Editing a nanobody against an acyl carrier protein

The starting design is a nanobody (VHH) that sits against a partly hydrophobic, partly acidic face of its target, an acyl carrier protein from Chloroflexota. All structures and binding effects here are computed predictions that only experiments could confirm.

Target: MSVSPSVEETVKKIVMRIVRKKEDEYSPNATFEDMKADSLDIVQILVAVEDTYDIEIPDEDLEDVTDMESFVTVIERIIAEKE

Starting nanobody: QVQLVESGGGLVQAGASLRLSCAASGSSLGRSRILLGWYRQAPGKQRELVAAIPYAIPPANYADSVKGRFTISRDRAKNMVYLQMNSLKPEDTAVYYCNFKVFRPHYSEDSWGQGTQVTVSS

Predicted starting complex, target first:
Amino acid sequence: MSVSPSVEETVKKIVMRIVRKKEDEYSPNATFEDMKADSLDIVQILVAVEDTYDIEIPDEDLEDVTDMESFVTVIERIIAEKE
Amino acid sequence: QVQLVESGGGLVQAGASLRLSCAASGSSLGRSRILLGWYRQAPGKQRELVAAIPYAIPPANYADSVKGRFTISRDRAKNMVYLQMNSLKPEDTAVYYCNFKVFRPHYSEDSWGQGTQVTVSS
Repeated sequence: MSVSPSVEETVKKIVMRIVRKKEDEYSPNATFEDMKADSLDIVQILVAVEDTYDIEIPDEDLEDVTDMESFVTVIERIIAEKE
Repeated sequence: QVQLVESGGGLVQAGASLRLSCAASGSSLGRSRILLGWYRQAPGKQRELVAAIPYAIPPANYADSVKGRFTISRDRAKNMVYLQMNSLKPEDTAVYYCNFKVFRPHYSEDSWGQGTQVTVSS
């Protein structure tokens, strides 16, 4: 039986692993540009999140994403809508 | 299957501008998993990345040789990708290819256009 971390904790681990930074450099207010994510990093983050939760994030839902907190909020909403 | 059609290439003098367009058609599955790109290949050289932008979230990246001169953009409603090329140099002469890279957790799939020739004379 596995432990189910929060969406924020899961997203933090995925993002920081892909951008190759330590988790203590994470901030909910950071943008992808603040974390030096390049275009490939961003796509890989999206793929990993969608794979982890077995979801598909609509392009429209990402239009309002400005920082990690808004990104996490979108993901939480989509997960909740599946249930 | 994604089909890509480039347009906008041509012969221009150094210092001129061109705008390349790429029309995409076909499957839209996994749009958030798509990296859009422009590559170029000069005679006798390997194909190199010029610019890339994620389909879903917009920070683009560029090759050092084109930063400040080229801009990649996309129109998600029309499934179009653009490359605005300003201050063209003879060194920019190449065949330019549009690329859609679809990512899976452990591999990626590429779709390529046929290419459009850009020739910059001195």

Numbering runs sequentially along each chain and follows no antibody scheme. In CDR1, the binder's Leu35 lies on target Ser39, Leu40 and Val43, and its Arg33 forms a salt bridge with target Glu50. In CDR2, binder Pro54, Ile57 and Pro59 gather around target Ile42, while binder Ala52, Pro59 and Asn61 hydrogen-bond to target Ser39. From CDR3, Phe103 covers target Leu40 and Val43, and Pro105 meets target Val47 and Asp51. Framework Arg76 pairs with target Glu63.

Each step edits the binder and is compared with the incumbent, the best design so far.

1. Problem: What does p.Ser32Leu do in CDR1? Solution: The edit is predicted to be tolerated, with little change, and the starting design remains the incumbent. Neither serine nor leucine makes steady contact with the target, so the added hydrophobic bulk apparently has nothing to bury against.

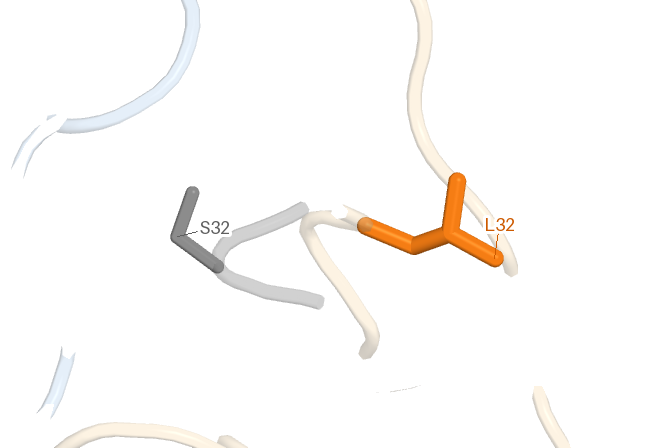
The p.Ser32Leu site, with the old binder overlaid on the new pose and no target residue near enough to draw; close-ups show old side chains in gray, new ones in orange and target residues in blue. In every panel, a dashed line is a polar contact in that particular model; the discussion ignores those that don't recur across predictions.

2. Problem: How do p.Ile34Phe in CDR1 and p.Ala52Leu in CDR2 fare together? Solution: The pair is predicted to be damaging and is dropped. In the incumbent, binder Ile34 only grazes target Val43, and the backbone of binder Ala52 hydrogen-bonds to target Ser39. The variant cannot be placed reliably on the target. Crowding is possible, but neither edit can be singled out.

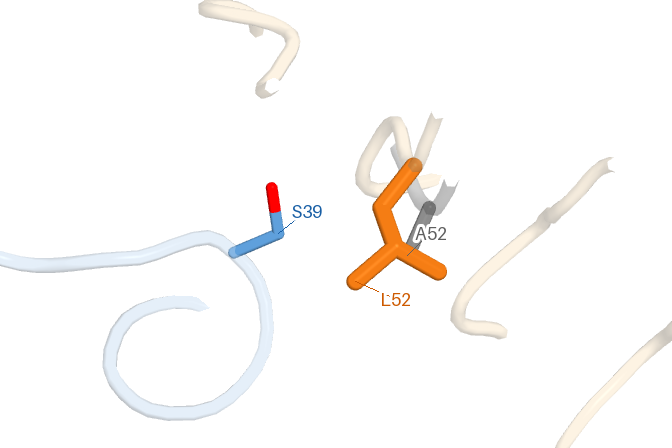
The p.Ala52Leu edit with target Ser39.

3. Problem: What follows from p.Pro59Val in CDR2? Solution: Predicted to be strongly advantageous, this edit gives a new incumbent. Valine keeps proline's packing on target Glu33 and Ile42 and its backbone hydrogen bond to target Ser39, so the contacts do not explain the gain. Removing proline's ring may let the loop settle more comfortably.

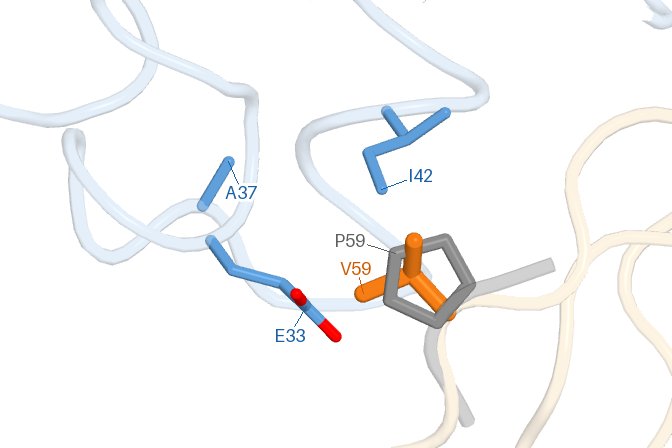
The p.Pro59Val edit with target Glu33, Ala37 and Ile42.

4. Problem: What happens at the same position with p.Val59Ala? Solution: The prediction is that it is tolerated, and valine stays. Alanine keeps the backbone bond to target Ser39 but loses the packing on target Glu33 and Ile42. Binder Ile57 also leaves target Phe32, and binder Asn61 leaves target Asp38. Since these losses cost so little, the previous gain probably owes more to removing proline than to valine's shape.

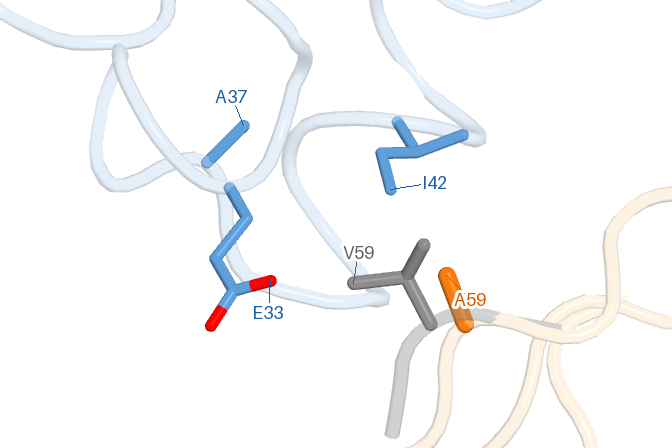
The p.Val59Ala edit with target Glu33, Ala37 and Ile42.

5. Problem: How does CDR2 respond to p.Pro54Ala? Solution: This edit is predicted to be advantageous and is carried forward. Alanine still rests on target Ser39 and Ile42, though it gives up target Val43. Binder Arg33 gains packing on target Glu50, and binder Val59 on target Asp38. Meanwhile binder Leu35 leaves target Leu40, and binder Ala52 and Val59 lose their backbone bonds to target Ser39. A small, less constrained residue may seat the loop better, though these mixed changes do not settle the cause.

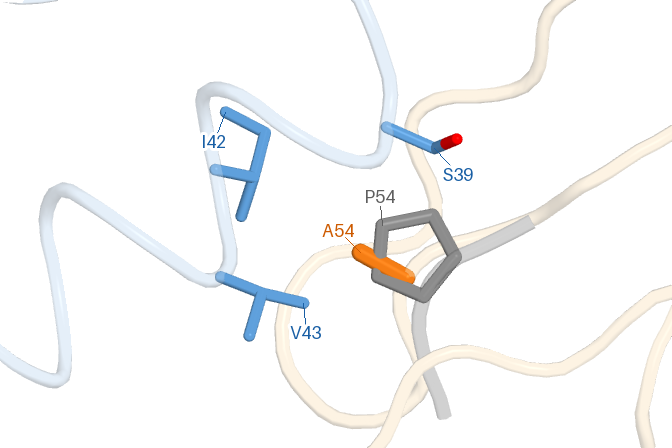
The p.Pro54Ala edit with target Ser39, Ile42 and Val43.

6. Problem: What is the effect of p.Tyr55Phe in CDR2? Solution: Losing the hydroxyl is predicted to be tolerated, leaving the incumbent in place. Tyrosine lies against target Asp59, whereas phenylalanine only brushes it. That contact between a ring and an acidic residue seems to contribute little.

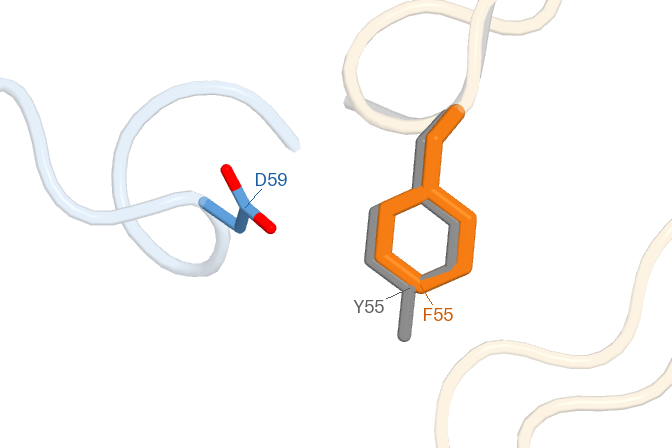
The p.Tyr55Phe edit with target Asp59.

7. Problem: What comes of p.Gly30Leu and p.Leu35Phe in CDR1, with p.Asn61His in CDR2? Solution: The set is predicted to be severely damaging and is discarded. Beforehand, binder Gly30 skims target Asp59 and binder Leu35 sits on target Ser39 and Val43. Binder Asn61 lies against target Asp38 and hydrogen-bonds to both the backbone and side chain of target Ser39. Afterwards no dependable pose emerges. All three side chains grow, and any of them might obstruct a close fit.

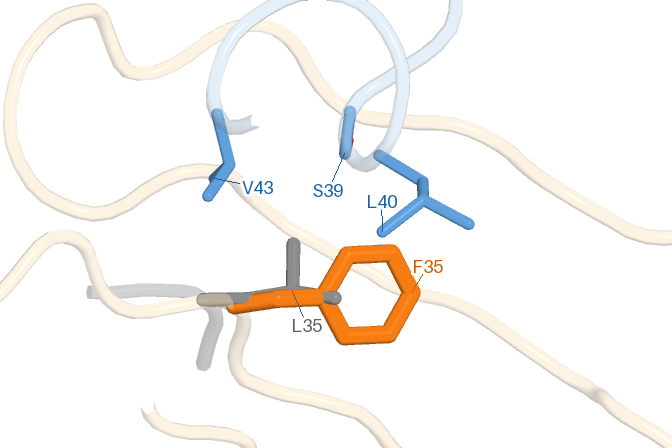
The p.Leu35Phe edit with target Ser39, Leu40 and Val43.

8. Problem: What do p.Ser32Ala in CDR1 and p.Val102Leu in CDR3 bring? Solution: Together they are predicted to be advantageous, and both join the incumbent. Binder Ser32, which by now hydrogen-bonds to target Glu50 and Asp59, gives way to an alanine that packs on target Ile57 and bonds to it backbone to backbone. Binder Ala56 gains target Asp59 and Leu62, while binder Arg76 loses its salt bridge to target Glu63. Binder position 102 has no steady contact either way. A closer fit to the target's loop is a plausible cause, but an indirect effect of Leu102 cannot be excluded.

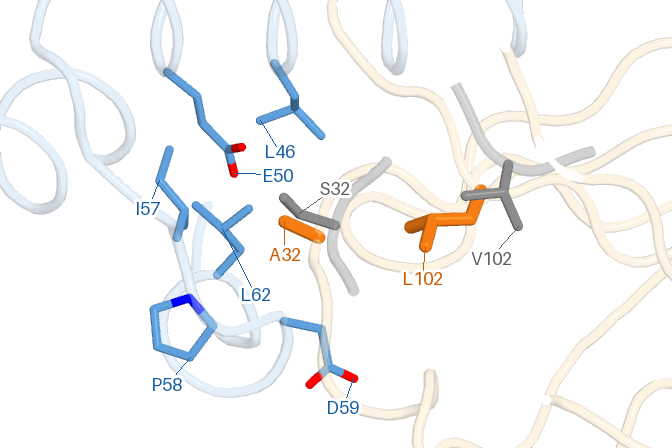
The p.Ser32Ala and p.Val102Leu edits, with target residues including Glu50, Ile57 and Asp59.

9. Problem: How does the design fare with p.Ser28Gly and p.Arg31Thr in CDR1, plus p.Tyr55Arg in CDR2? Solution: The trio is predicted to be advantageous and becomes the incumbent. Binder position 28 has no steady contact before or after. Binder Thr31 gives up arginine's salt bridge to target Glu56 and only skims target Glu50, Ile57 and Asp59. Binder Arg55 keeps tyrosine's packing on target Asp59 and adds a salt bridge. Elsewhere, binder Ala56 leaves target Asp59, and binder Ile57 leaves target Leu62. The positive charge may be better placed now, although no edit is tested alone.

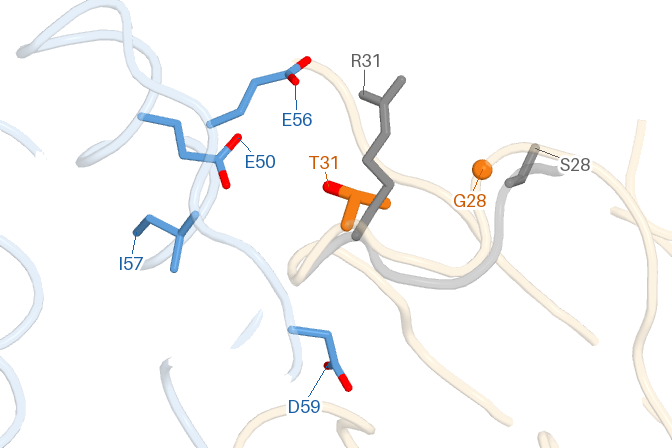
The p.Arg31Thr and p.Ser28Gly edits with target Glu50, Glu56, Ile57 and Asp59.

10. Problem: What results from p.Ile53Val and p.Ala56Thr, both in CDR2? Solution: These edits are predicted to be highly damaging, so the incumbent stands. Binder position 53 just grazes target Ser39 either way. Threonine keeps alanine's contact with target Leu62 and adds target Asp59. Binder Arg76 regains its salt bridge to target Glu63, but binder Arg33 leaves target Leu46. Such modest changes do not readily explain so large a decline.

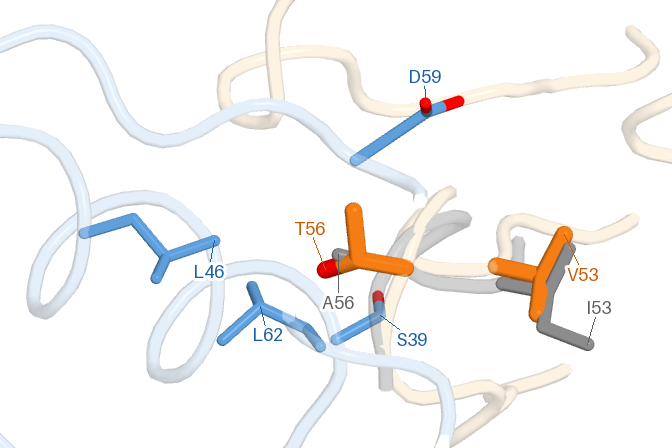
The p.Ala56Thr and p.Ile53Val edits with target Ser39, Leu46, Asp59 and Leu62.

11. Problem: What about p.Arg33Trp in CDR1, with p.Ala52Leu and p.Arg55Tyr in CDR2? Solution: The combination is predicted to be severely damaging and is not kept. Binder Arg33 lies along target Leu46, Val47 and Glu50. Tryptophan trades target Leu46 for Glu56 and replaces the salt bridge to target Glu50 with a hydrogen bond. Binder Tyr55 touches target Asp59 without a salt bridge, and binder Leu52, like alanine, hardly meets target Ser39. Binder Phe103 also leaves target Leu40. Removing two positive charges from an acidic interface is a likely contributor.

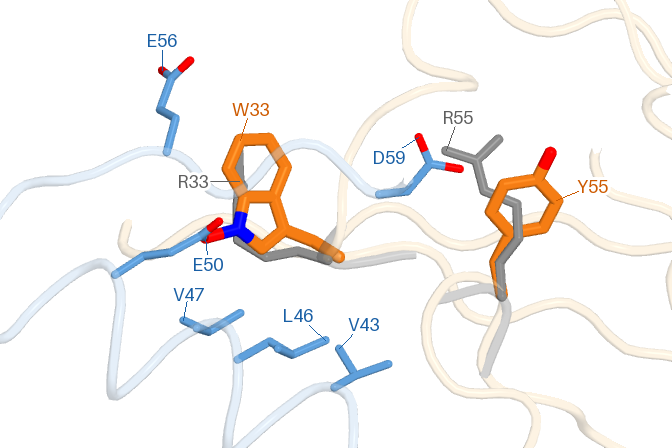
The p.Arg33Trp and p.Arg55Tyr edits, with target residues including Leu46, Glu50 and Asp59.

12. Problem: How does p.Ile34Val in CDR1 combine with p.Ala54Met and p.Ile57Trp in CDR2? Solution: A strongly damaging effect is predicted, and the incumbent is unchanged. Binder position 34 still grazes target Val43, and binder Met54 meets target Ser39 and Ile42 as alanine does. Binder Trp57 keeps target Phe32 and Ile42, reaches target Leu62 and Val65, and hydrogen-bonds to that leucine's backbone. Despite further gains elsewhere, binder Arg33 leaves target Leu46, and binder Asn61 and Arg76 lose bonds to the backbone of target Ser39 and Asp59, respectively. The added bulk may win contacts at the expense of neighbouring ones.

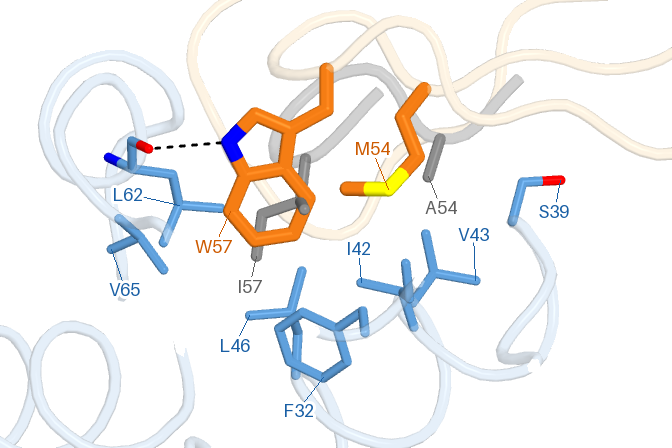
The p.Ile57Trp and p.Ala54Met edits, with target residues including Phe32, Ile42, Leu62 and Val65.

13. Problem: What follows p.Leu35Gly in CDR1, with p.Arg55Val and p.Ile57Arg in CDR2? Solution: This set is predicted to be highly damaging and is left behind. Binder Gly35 loses target Ser39 and Val43, merely brushing target Leu40, and binder Val55 loses target Asp59. Binder Arg57 abandons target Phe32 and Ile42 and scarcely reaches target Leu62. The nanobody shifts, bringing its Arg33 to target Asp59 but breaking the backbone bonds from its Gly30 and Ala32 to the target. Losing two hydrophobic anchors and a salt bridge plausibly unseats it.

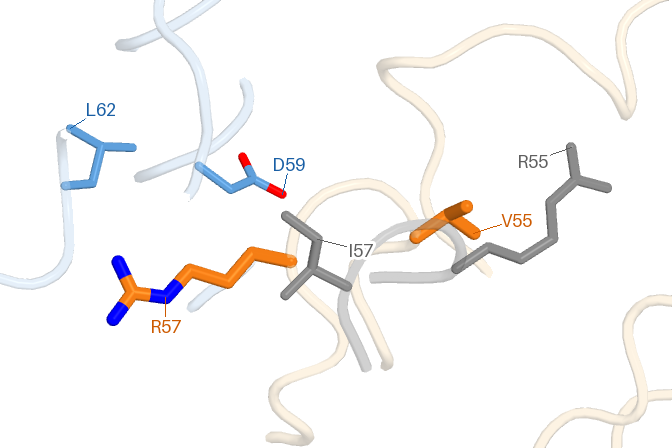
The p.Ile57Arg and p.Arg55Val edits with target Asp59 and Leu62, the old binder overlaid on the new pose.

14. Problem: What is the result of p.Leu35Ala in CDR1, with p.Ile53Val and p.Ala54Thr in CDR2? Solution: Taken together, they are predicted to be severely damaging and are set aside. Binder Ala35 no longer reaches target Ser39 or Val43, and binder Val53 loses its faint touch on target Ser39. Binder Thr54 keeps that serine but swaps target Ile42 for Val43, while binder Ile57 gains target Leu62. Lost hydrophobic cover may be responsible, though p.Ile53Val, shared with step 10, is also suspect.

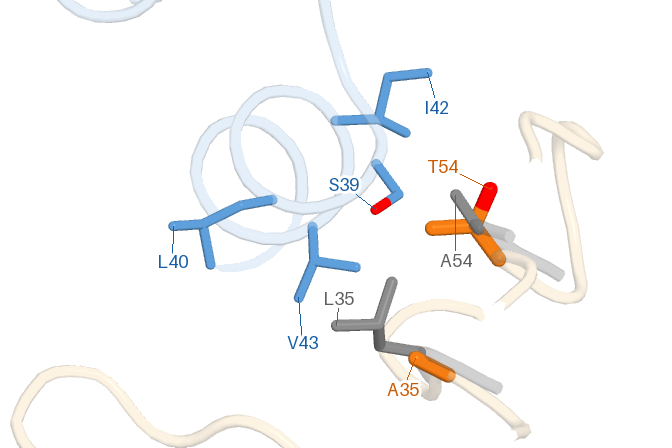
The p.Ala54Thr and p.Leu35Ala edits with target Ser39, Leu40, Ile42 and Val43.

15. Problem: How do p.Gly30Ala in CDR1 and p.Ala54Gly and p.Val59Ala in CDR2 perform? Solution: The prediction is strongly damaging, and none is retained. Binder Ala30 preserves the backbone bond to target Asp59. Binder Gly54 only skims target Ser39, binder Ala59 keeps target Asp38, and both lose target Ile42. Binder Ala56 and Ile57 gain contacts, but binder Arg33 leaves target Leu46 and binder Asn61 loses its bond to the backbone of target Ser39. Since p.Val59Ala alone is tolerated in step 4, the cost may lie in the other edits or in uncovering target Ile42 from two positions at once.

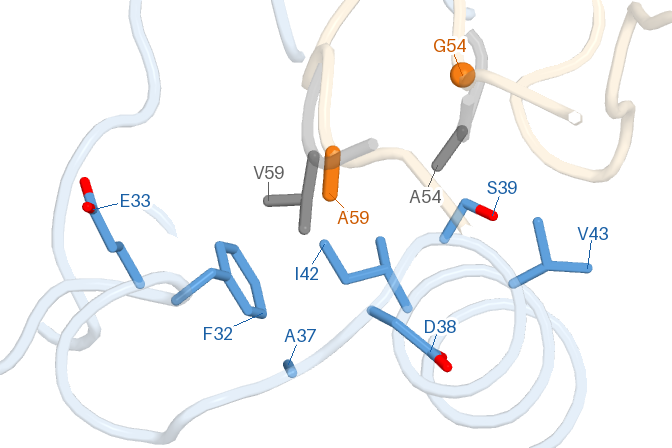
The p.Val59Ala and p.Ala54Gly edits, with target residues including Asp38, Ser39 and Ile42.

16. Problem: What do p.Ala52Lys and p.Arg55Lys do in CDR2? Solution: The pair is predicted to be tolerated, without displacing the incumbent. Where alanine only grazes target Ser39, binder Lys52 forms a salt bridge with target Asp38. Binder Lys55 keeps the bridge to target Asp59 but not the packing. Binder Val59 leaves target Asp38, binder Ala56 and Ile57 gain contacts, and binder Arg76 trades some contacts for a bridge to target Glu63. Gains and losses seem to cancel, and a long side chain can evidently fit at binder position 52.

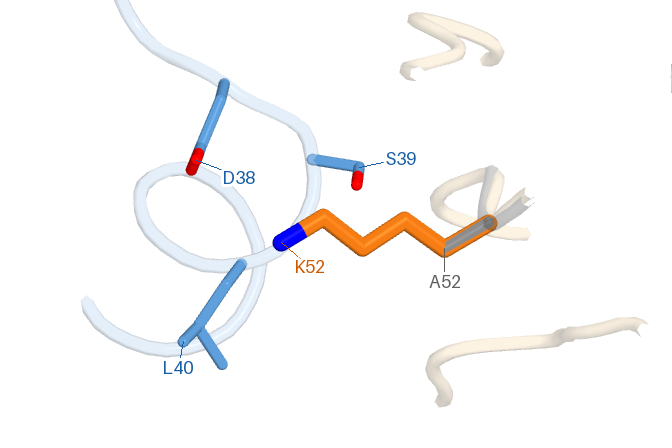
The p.Ala52Lys edit with target Asp38, Ser39 and Leu40.

The best design overall comes from step 9 and carries p.Ser28Gly, p.Arg31Thr, p.Ser32Ala, p.Pro54Ala, p.Tyr55Arg, p.Pro59Val and p.Val102Leu. It is predicted to be far better than the start, with a confidently modelled interface.

Final nanobody: QVQLVESGGGLVQAGASLRLSCAASGSGLGTARILLGWYRQAPGKQRELVAAIARAIPVANYADSVKGRFTISRDRAKNMVYLQMNSLKPEDTAVYYCNFKLFRPHYSEDSWGQGTQVTVSS

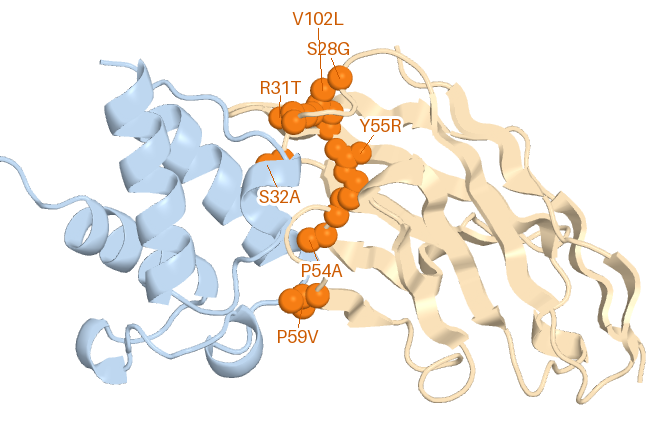
The whole final complex, with the target in pale blue, the binder in pale orange and side chains that differ from the start as orange spheres.

For this target, the predictions favor a close hydrophobic fit bordered by positive charge. Binder Leu35, Phe103 and Pro105 cover the helical surface at target Leu40, Val43 and Val47, while binder Ala54, Ile57 and Val59 surround target Ile42. The clearest lesson is to replace proline at binder positions 54 and 59, with alanine at the first and valine or alanine at the second.

Around that core, the favored design pairs binder Arg33 with target Glu50, and binder Arg55 and Arg76 with target Asp59. Lysine also appears acceptable at binder position 55. Binder Asn61 hydrogen-bonds to target Ser39, the small binder residues Gly30 and Ala32 bond to the backbone of target Asp59 and Ile57, and binder Ala56 rests on target Leu62.

The predictions argue against resizing binder Leu35, putting bulk or charge at binder position 57, moving away from alanine at binder position 54, and removing the charges that face target Glu50 and Asp59. These cautions rest on combined edits, so none is established singly. Extra contacts or salt bridges alone do not ensure a better predicted binder.